A tyrosine on one of the target's helices stands in the middle of the site, between an acidic loop and a stretch of strand. The target is a putative bacterial FMN-binding protein related to pyridoxamine 5'-phosphate oxidase, and the binder is a nanobody. Every structure here is modelled, and every verdict on binding is a prediction drawn from those models, not a measurement.

Target sequence: MDLTDALTWAAKRKHGVLITIRSDGRPQSSDIVYGIRDGLFEISVTNGRAKTANMRRDPRVVLHLTDPATWSYVSFDARAELSESTKRAGDATSDLMVDYYAAVAGEPHPDLGEYRQAMADEGRLLVRLTPTGAVGQVH

Starting nanobody: QVQLQESGGGLVQAGGSLRLSCAASGNTARIIFMGWYRQAPGKEREFVAGIGVRRTDYADSVKGRFTISRDNAKNTVYLQMNSLKPEDTAVYYCAAESIDESYPYWGQGTQVTVSS

Structure prediction before any mutation:
């Protein structure tokens, strides 16, 4: 499937199943919310989650999107790159998280200071997934 | 984590009104949408009304009768239910969707019973 066409289809959606590789080699699936910027998927995570640890160890992932209403699906092969965790409101990662919110919500958070502080309190970080291929059927 | 507490349910005669409240606590800065669903006995849970950052949405069956509103200072949404009908009888559940989690948070529900 053409990767540009797959990304155009994916941009109309926000939910998917992320598949990461556990230390024992078994796949782990997680439901996630993504945004897309500059042809990359963006996902908000915390360090305490299994998917985060898996991606730090092995950046190979699959992002699977399903639309049963149209009998459509796309599966992306991708590589993960993780930002630093948000350590304080106003740090570089908090800027990334503000942009992530705007991309997913379609508008900026109404109280950026509150949002930046929440990112720091949870130690949230941004994962960028670089898609390298796509297979699927869209109708 | 987000916790949701519903209140305001009860018994009311057809044509009457009730106002439901849902207060959110915990890390609420990530919430992008709060809404109400309902489930009648033997039926699936269905969407009623919701309020997002700049959008308000209603199920067709309640348009013109129900109004959702939000008090951001209290992290609380309200469902004003007017012109109630027996078919509105259900357990009403509050839901909150975060920007970065696929599954919403749910409250435990509040019963609304509309008698004829």
């Amino acid at each position: 499937m053409d990767l540009t066409d797959a990304l155009t289809w994916a941009a109309k959606r926000k939910h998917g199943v992320l598949i990461t590789i556990r230390s024992d080699g078994r796949p782990q699936s997680s439901d996630i919310v993504y945004g897309i910027r500059d042809g990359l998927f963006e996902i908000s995570v915390t360090n305490g989650r299994a998917k985060t640890a898996n991606m730090r160890r092995d950046p190979r992932v699959v992002l699977h999107l399903t639309d049963p209403a149209t009998w459509s699906y796309v599966s992306f092969d991708a590589r993960a790159e993780l930002s630093e965790s948000t350590k304080r409101a106003g740090d570089a990662t908090s800027d990334l998280m503000v942009d992530y919110y705007a991309a997913v919500a379609g508008e900026p958070h109404p109280d950026l200071g509150e949002y930046r502080q929440a990112m720091a309190d949870e130690g949230r970080l941004l994962v960028r997934l670089t898609p390298t291929g796509a297979v699927g059927q869209v109708h | 984590q987000v916790q949701l507490q519903e209140s305001g349910g009860g018994l009311v005669q057809a044509g009457g009104s009730l106002r439901l409240s849902c207060a959110a606590s915990g890390n609420t800065a990530r919430i992008i949408f709060m809404g109400w669903y309902r489930q009648a006995p033997g039926k699936e849970r269905e969407f009623v009304a919701g309020i997002g950052v700049r959008r308000t949405d209603y199920a067709d069956s309640v348009k013109g009768r129900f109004t959702i509103s939000r008090d951001n200072a209290k992290n609380t949404v309200y469902l004003q239910m007017n012109s109630l009908k027996p078919e509105d009888t259900a357990v009403y559940y509050c839901a909150a969707e975060s920007i970065d989690e696929s599954y919403p948070y749910w409250g435990q529900g509040t019963q609304v019973t509309v008698s004829s």

Numbering runs sequentially along each chain, without an antibody scheme. That tyrosine is target Y101, touched by the nanobody's CDR1 and CDR3 loops. Each trial changes nanobody residues in the incumbent, the best design so far.

What does R54->N do in CDR2? Predicted affinity holds steady, and the starting design stays. The arginine packs against target E107, forming a salt bridge and a backbone hydrogen bond, whereas asparagine hardly reaches it. The charge pair therefore seems dispensable.

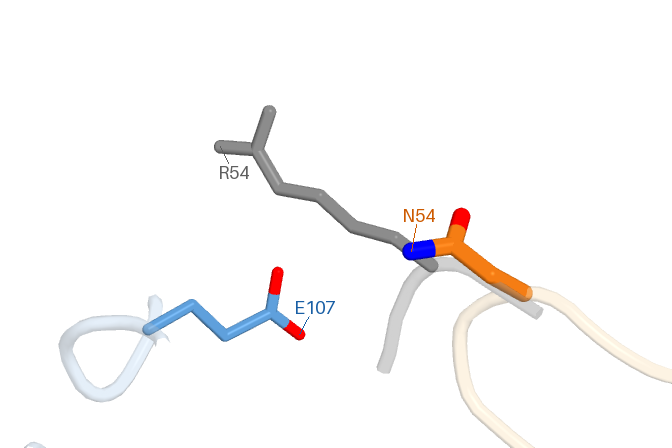
R54->N beside target E107, with the old side chain gray, the new one orange and the target's residues blue. These views use one predicted model apiece and draw its polar contacts as dashes; only those that persist from model to model count as bonds in the text.

How does I32->V fare in CDR1? There is no clear predicted change, so it is not kept. Valine is one carbon shorter but still rests on target Y101, which apparently accepts either side chain.

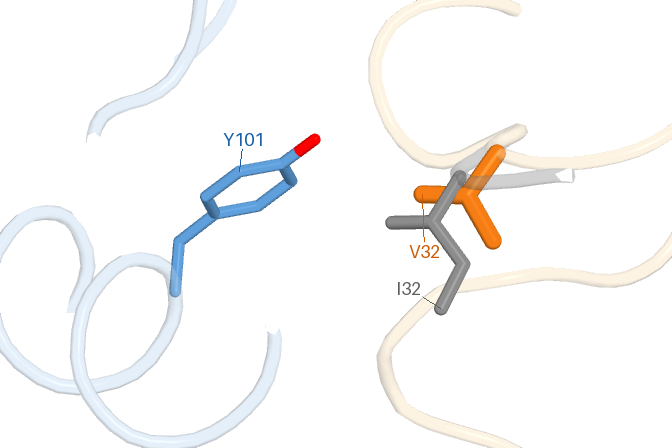
I32->V beside target Y101.

What about E101->I in CDR3? Predicted affinity stays level, and the incumbent remains. The glutamate's salt bridge to target R124 goes, and isoleucine only grazes target V33. Binder D100 also pairs with R124, which may make a second acid redundant.

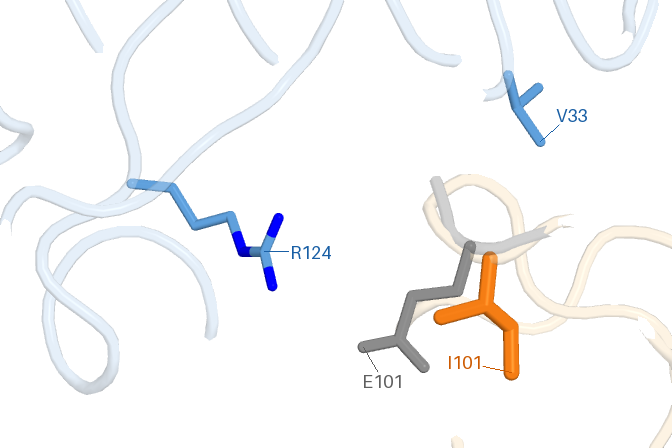
E101->I with target V33 and R124.

What happens when R54->N is combined with S102->G in CDR3? The result is a large predicted loss, with no reliable model of the complex. In the incumbent, serine lies against target D31 and hydrogen-bonds to target H15 and the backbone of target I32. Since R54->N alone is neutral, suspicion falls on glycine, which may loosen the loop, or on the combination.

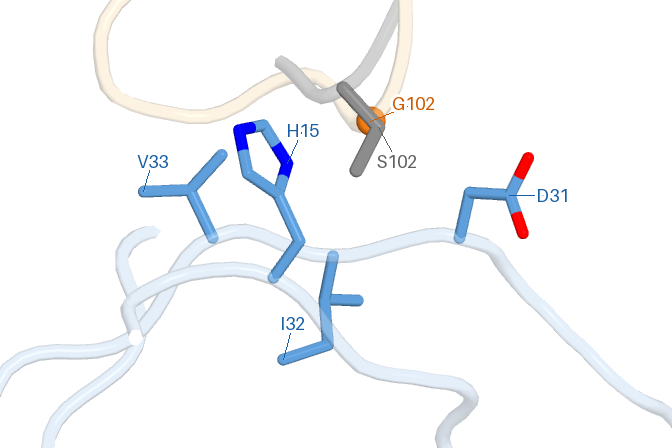
S102->G with target H15, D31, I32 and V33.

How does the site respond to I99->V in CDR3? Predicted affinity rises, and this design becomes the incumbent. Isoleucine packs against target Y100, Y101, V104 and A105. Valine gives up A105, keeps the others and adds a backbone hydrogen bond to Y100. The smaller side chain may let the loop settle closer to the helix.

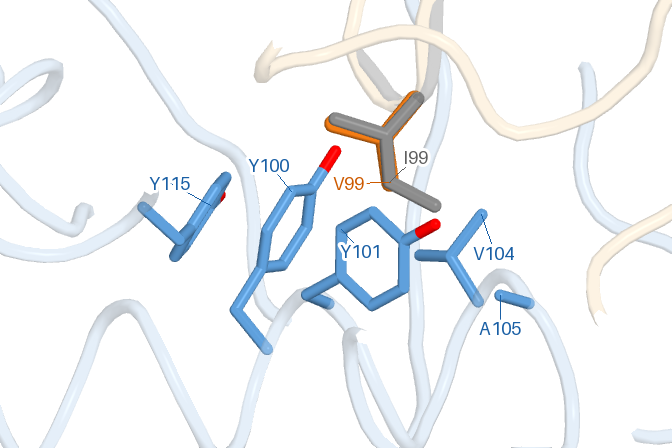
I99->V with target Y100, Y101, V104, A105 and Y115.

What do D100->E and S102->G do together in CDR3? Predicted affinity falls, and both are dropped. The longer acid keeps the salt bridge to target R124 but loses the aspartate's contacts with target S44 and Y100. Glycine barely meets the strand that serine holds at target D31 and I32. Either change could be responsible.

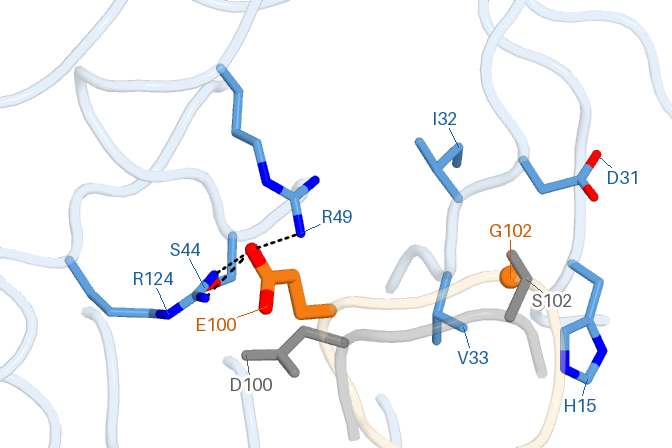
D100->E and S102->G with target H15, D31, I32, V33, S44, R49 and R124.

Where does R54->A with V99->L lead? Predicted affinity is about the same, so the incumbent stands. Alanine keeps the backbone hydrogen bond to target E107, and binder V53 and R55 add their own. Leucine covers the same hydrophobic patch as valine but lacks its bond to target Y100. These shifts may offset each other.

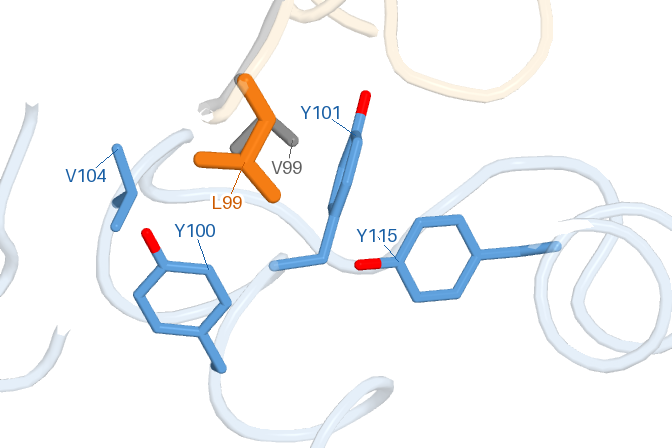
V99->L with target Y100, Y101, V104 and Y115.

How does R54->M fare alongside Y103->H in CDR3? Predicted affinity falls steeply. Methionine touches target E107 without the arginine's backbone hydrogen bond. Histidine still hydrogen-bonds to target D31 but loses the tyrosine's packing there. Both contacts thin out, and the trial cannot apportion the blame.

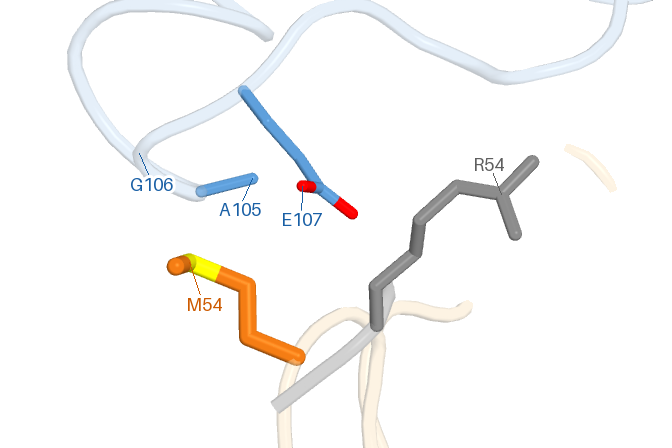
R54->M with target A105, G106 and E107.

And R54->M with E101->P? This pair brings a large predicted loss and no trustworthy pose. Methionine replaces a residue bonded to target E107, and proline replaces a glutamate that only brushes target V33. Proline could distort CDR3, but with no dependable new contacts the cause stays open.

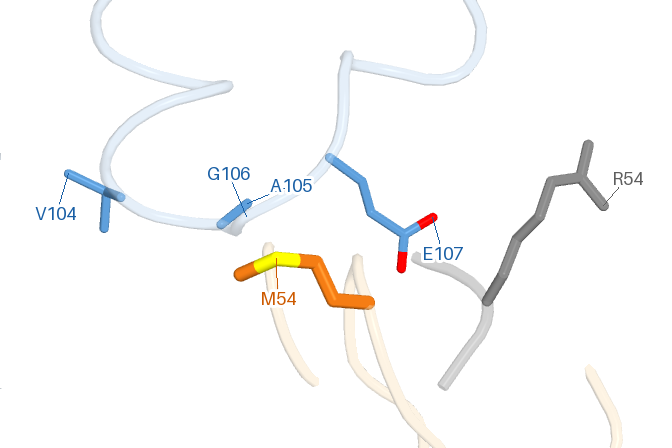
R54->M, laid onto the earlier design's pose, with target V104, A105, G106 and E107.

What comes of S102->P with Y103->R? Predicted affinity barely moves, and neither is kept. Proline trades the serine's hydrogen bond for packing across target D31, I32 and V33. Arginine replaces the tyrosine's hydrogen bond and packing with a salt bridge to D31. The strand seems to accept more than one kind of chemistry.

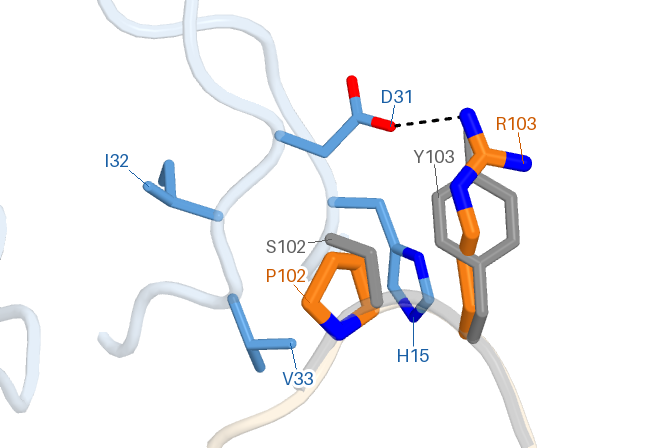
S102->P and Y103->R with target H15, D31, I32 and V33.

What does R54->I do on its own? Predicted affinity falls sharply. Isoleucine lies against target E107, but the backbone hydrogen bond disappears, as does the bond from binder D100 to target S44. Asparagine also loses its hold on E107 without penalty, so the likelier problem is a bulky nonpolar group beside an acid. That would fit the methionine results and the tolerance of small alanine.

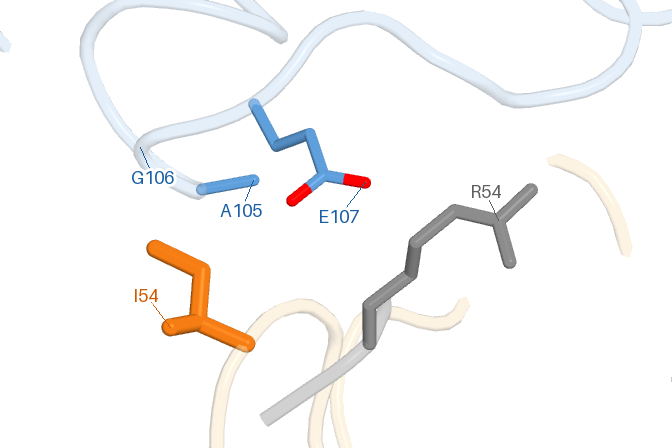
R54->I with target A105, G106 and E107.

How do S102->A and Y103->Q perform? There is neither a clear predicted gain nor a loss, and the incumbent stays. Alanine packs on target D31 and I32 in place of the serine's hydrogen bond, while glutamine largely gives up the tyrosine's contact with D31. The aromatic ring appears not to be essential in this pairing.

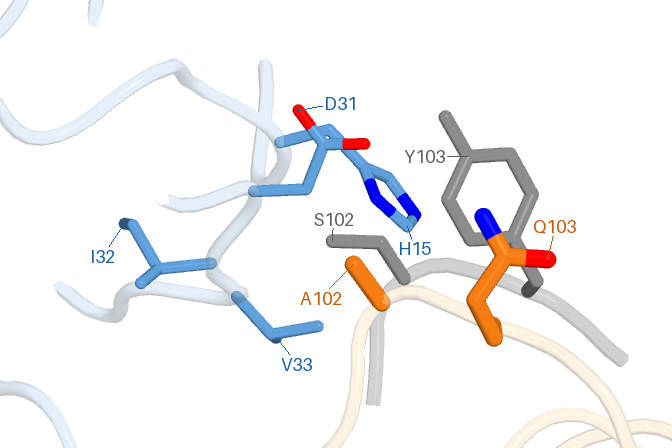
S102->A and Y103->Q with target H15, D31, I32 and V33.

What if S102->A is paired with E101->Y? This gives a predicted gain, and both changes enter the incumbent. Alanine again exchanges a hydrogen bond for packing on target D31 and I32, and the new tyrosine, like the glutamate, only skims target V33. Binder D100 leaves target S44 and Y100 to lean on R124. The contacts do not clearly explain the gain, and neither change is tested alone.

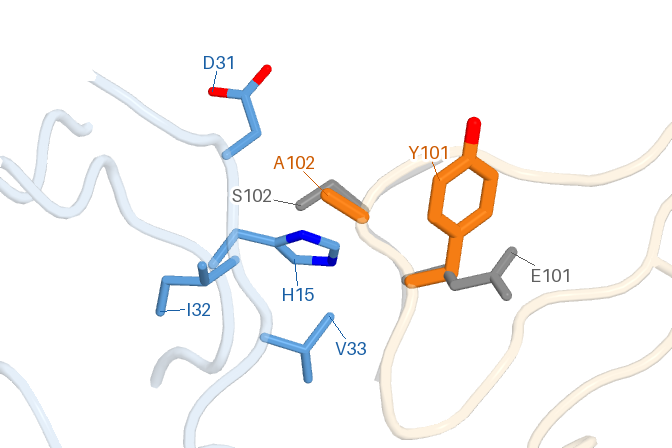
S102->A and E101->Y with target H15, D31, I32 and V33.

What do G52->V and V53->G do in CDR2? The predicted loss is large. Valine at 52 just reaches target A105, where glycine makes no steady contact. Glycine at 53 gives up the valine's packing on target Y101 and E107. That lost packing is a plausible cause, though the changes are not separated.

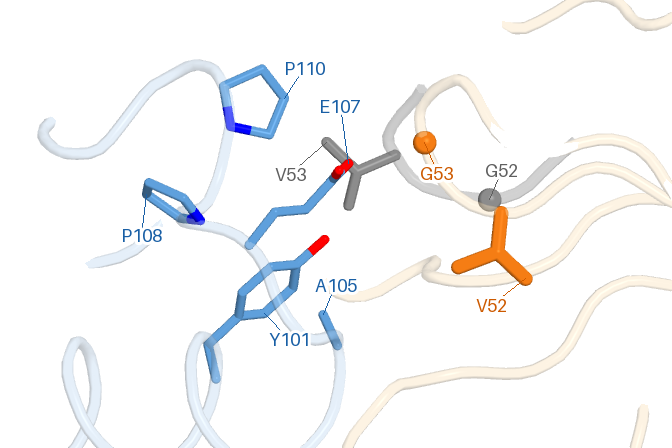
V53->G and G52->V with target Y101, A105, E107, P108 and P110.

How does I31->K fare in CDR1? Predicted affinity plunges, and the model finds no convincing pose. The isoleucine's contact is a backbone hydrogen bond to target Y101, which lysine could in principle also make. Its hydrophobic side chain may instead support the loop's shape, though the contacts cannot show this.

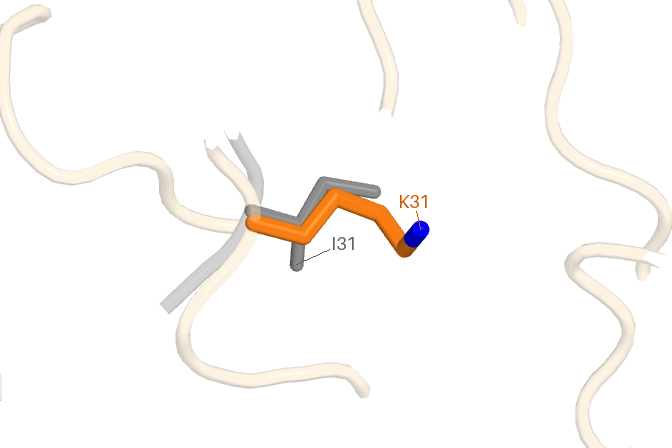
I31->K, with no target residue close enough to be drawn.

What is the effect of I32->S? It produces a large predicted loss, again without a dependable pose. The isoleucine packs against target Y101 and A105. Given that valine is tolerated earlier, serine may simply leave too little nonpolar bulk against this helix.

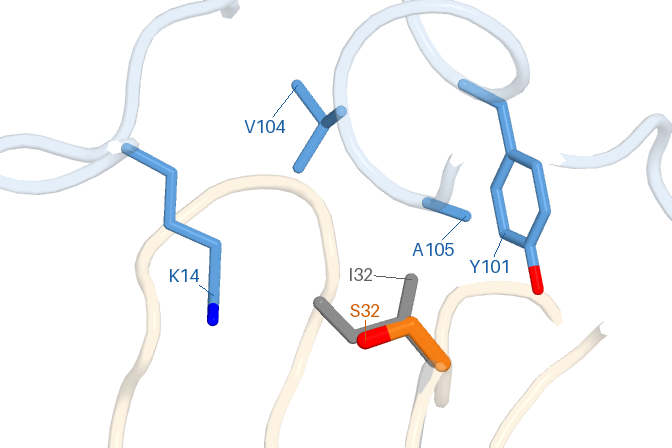
I32->S, laid onto the earlier design's pose, with target K14, Y101, V104 and A105.

What happens when I32->S is joined by G52->V? Predicted affinity rises, and the pair is carried forward. Serine touches target Y101 and A105, as isoleucine does, and valine adds packing on A105 where glycine has none. Binder V53 shifts from target Y101 toward P110, and binder R55 takes over the salt bridge to target E107 from R54. Since serine alone fares badly, valine evidently compensates, probably by supplying the bulk that serine lacks.

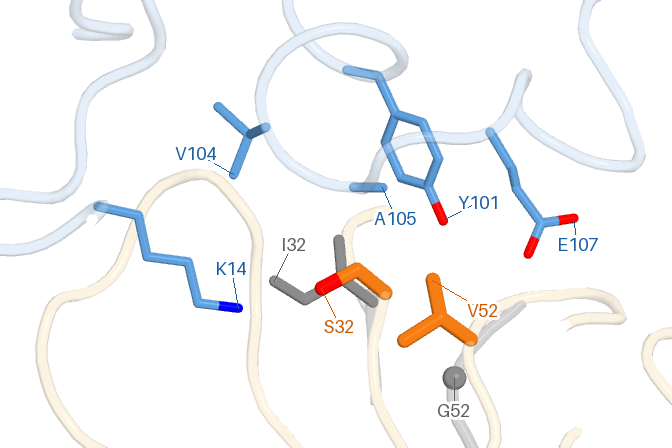
I32->S and G52->V with target K14, Y101, V104, A105 and E107.

This design is the overall best, carrying I32->S, G52->V, I99->V, E101->Y and S102->A. Its modelled interface is confident, and it shows a large predicted gain over the start.

Final nanobody: QVQLQESGGGLVQAGGSLRLSCAASGNTARISFMGWYRQAPGKEREFVAGIVVRRTDYADSVKGRFTISRDNAKNTVYLQMNSLKPEDTAVYYCAAESVDYAYPYWGQGTQVTVSS

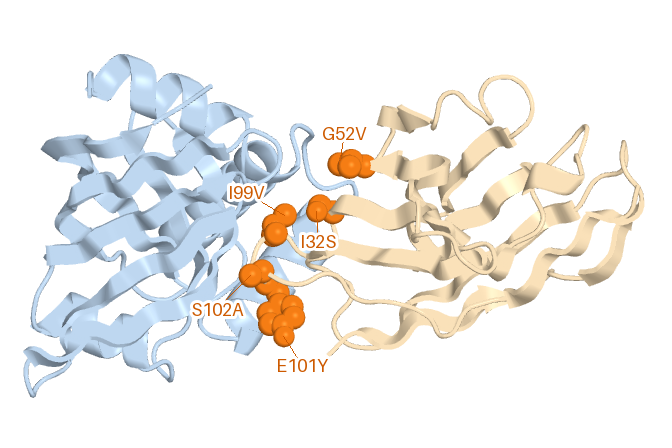
The whole final complex, with the target pale blue, the binder pale orange and the side chains that differ from the start as orange spheres.

The predictions favor close nonpolar packing on the target helix bearing Y100, Y101, V104 and A105. Valine suits binder position 99, and isoleucine is best retained at 31. Positions 32 and 52 need to be chosen together, with either a branched hydrophobic residue at 32 or serine there backed by valine at 52.

Along the target's E107 loop, the favored design keeps valine at binder 53, backbone hydrogen bonds from 54 and 55, and a salt bridge from R55. Position 54 accepts arginine, asparagine or, in the pairing tried, alanine. At the target strand, the predictions favor alanine at binder 102 together with tyrosine at 101, while binder Y103 meets target D31 and seems replaceable. Binder D100, R30 and E97 pair with target R124, E122 and K14 respectively, although the last two pairs go untested.

The predictions argue against bulky nonpolar residues at binder 54, lysine at 31 and serine at 32 without its partner. Glycine at 53 or 102, glutamate at 100, proline at 101 and histidine at 103 also deserve caution, though each appears only in combined changes.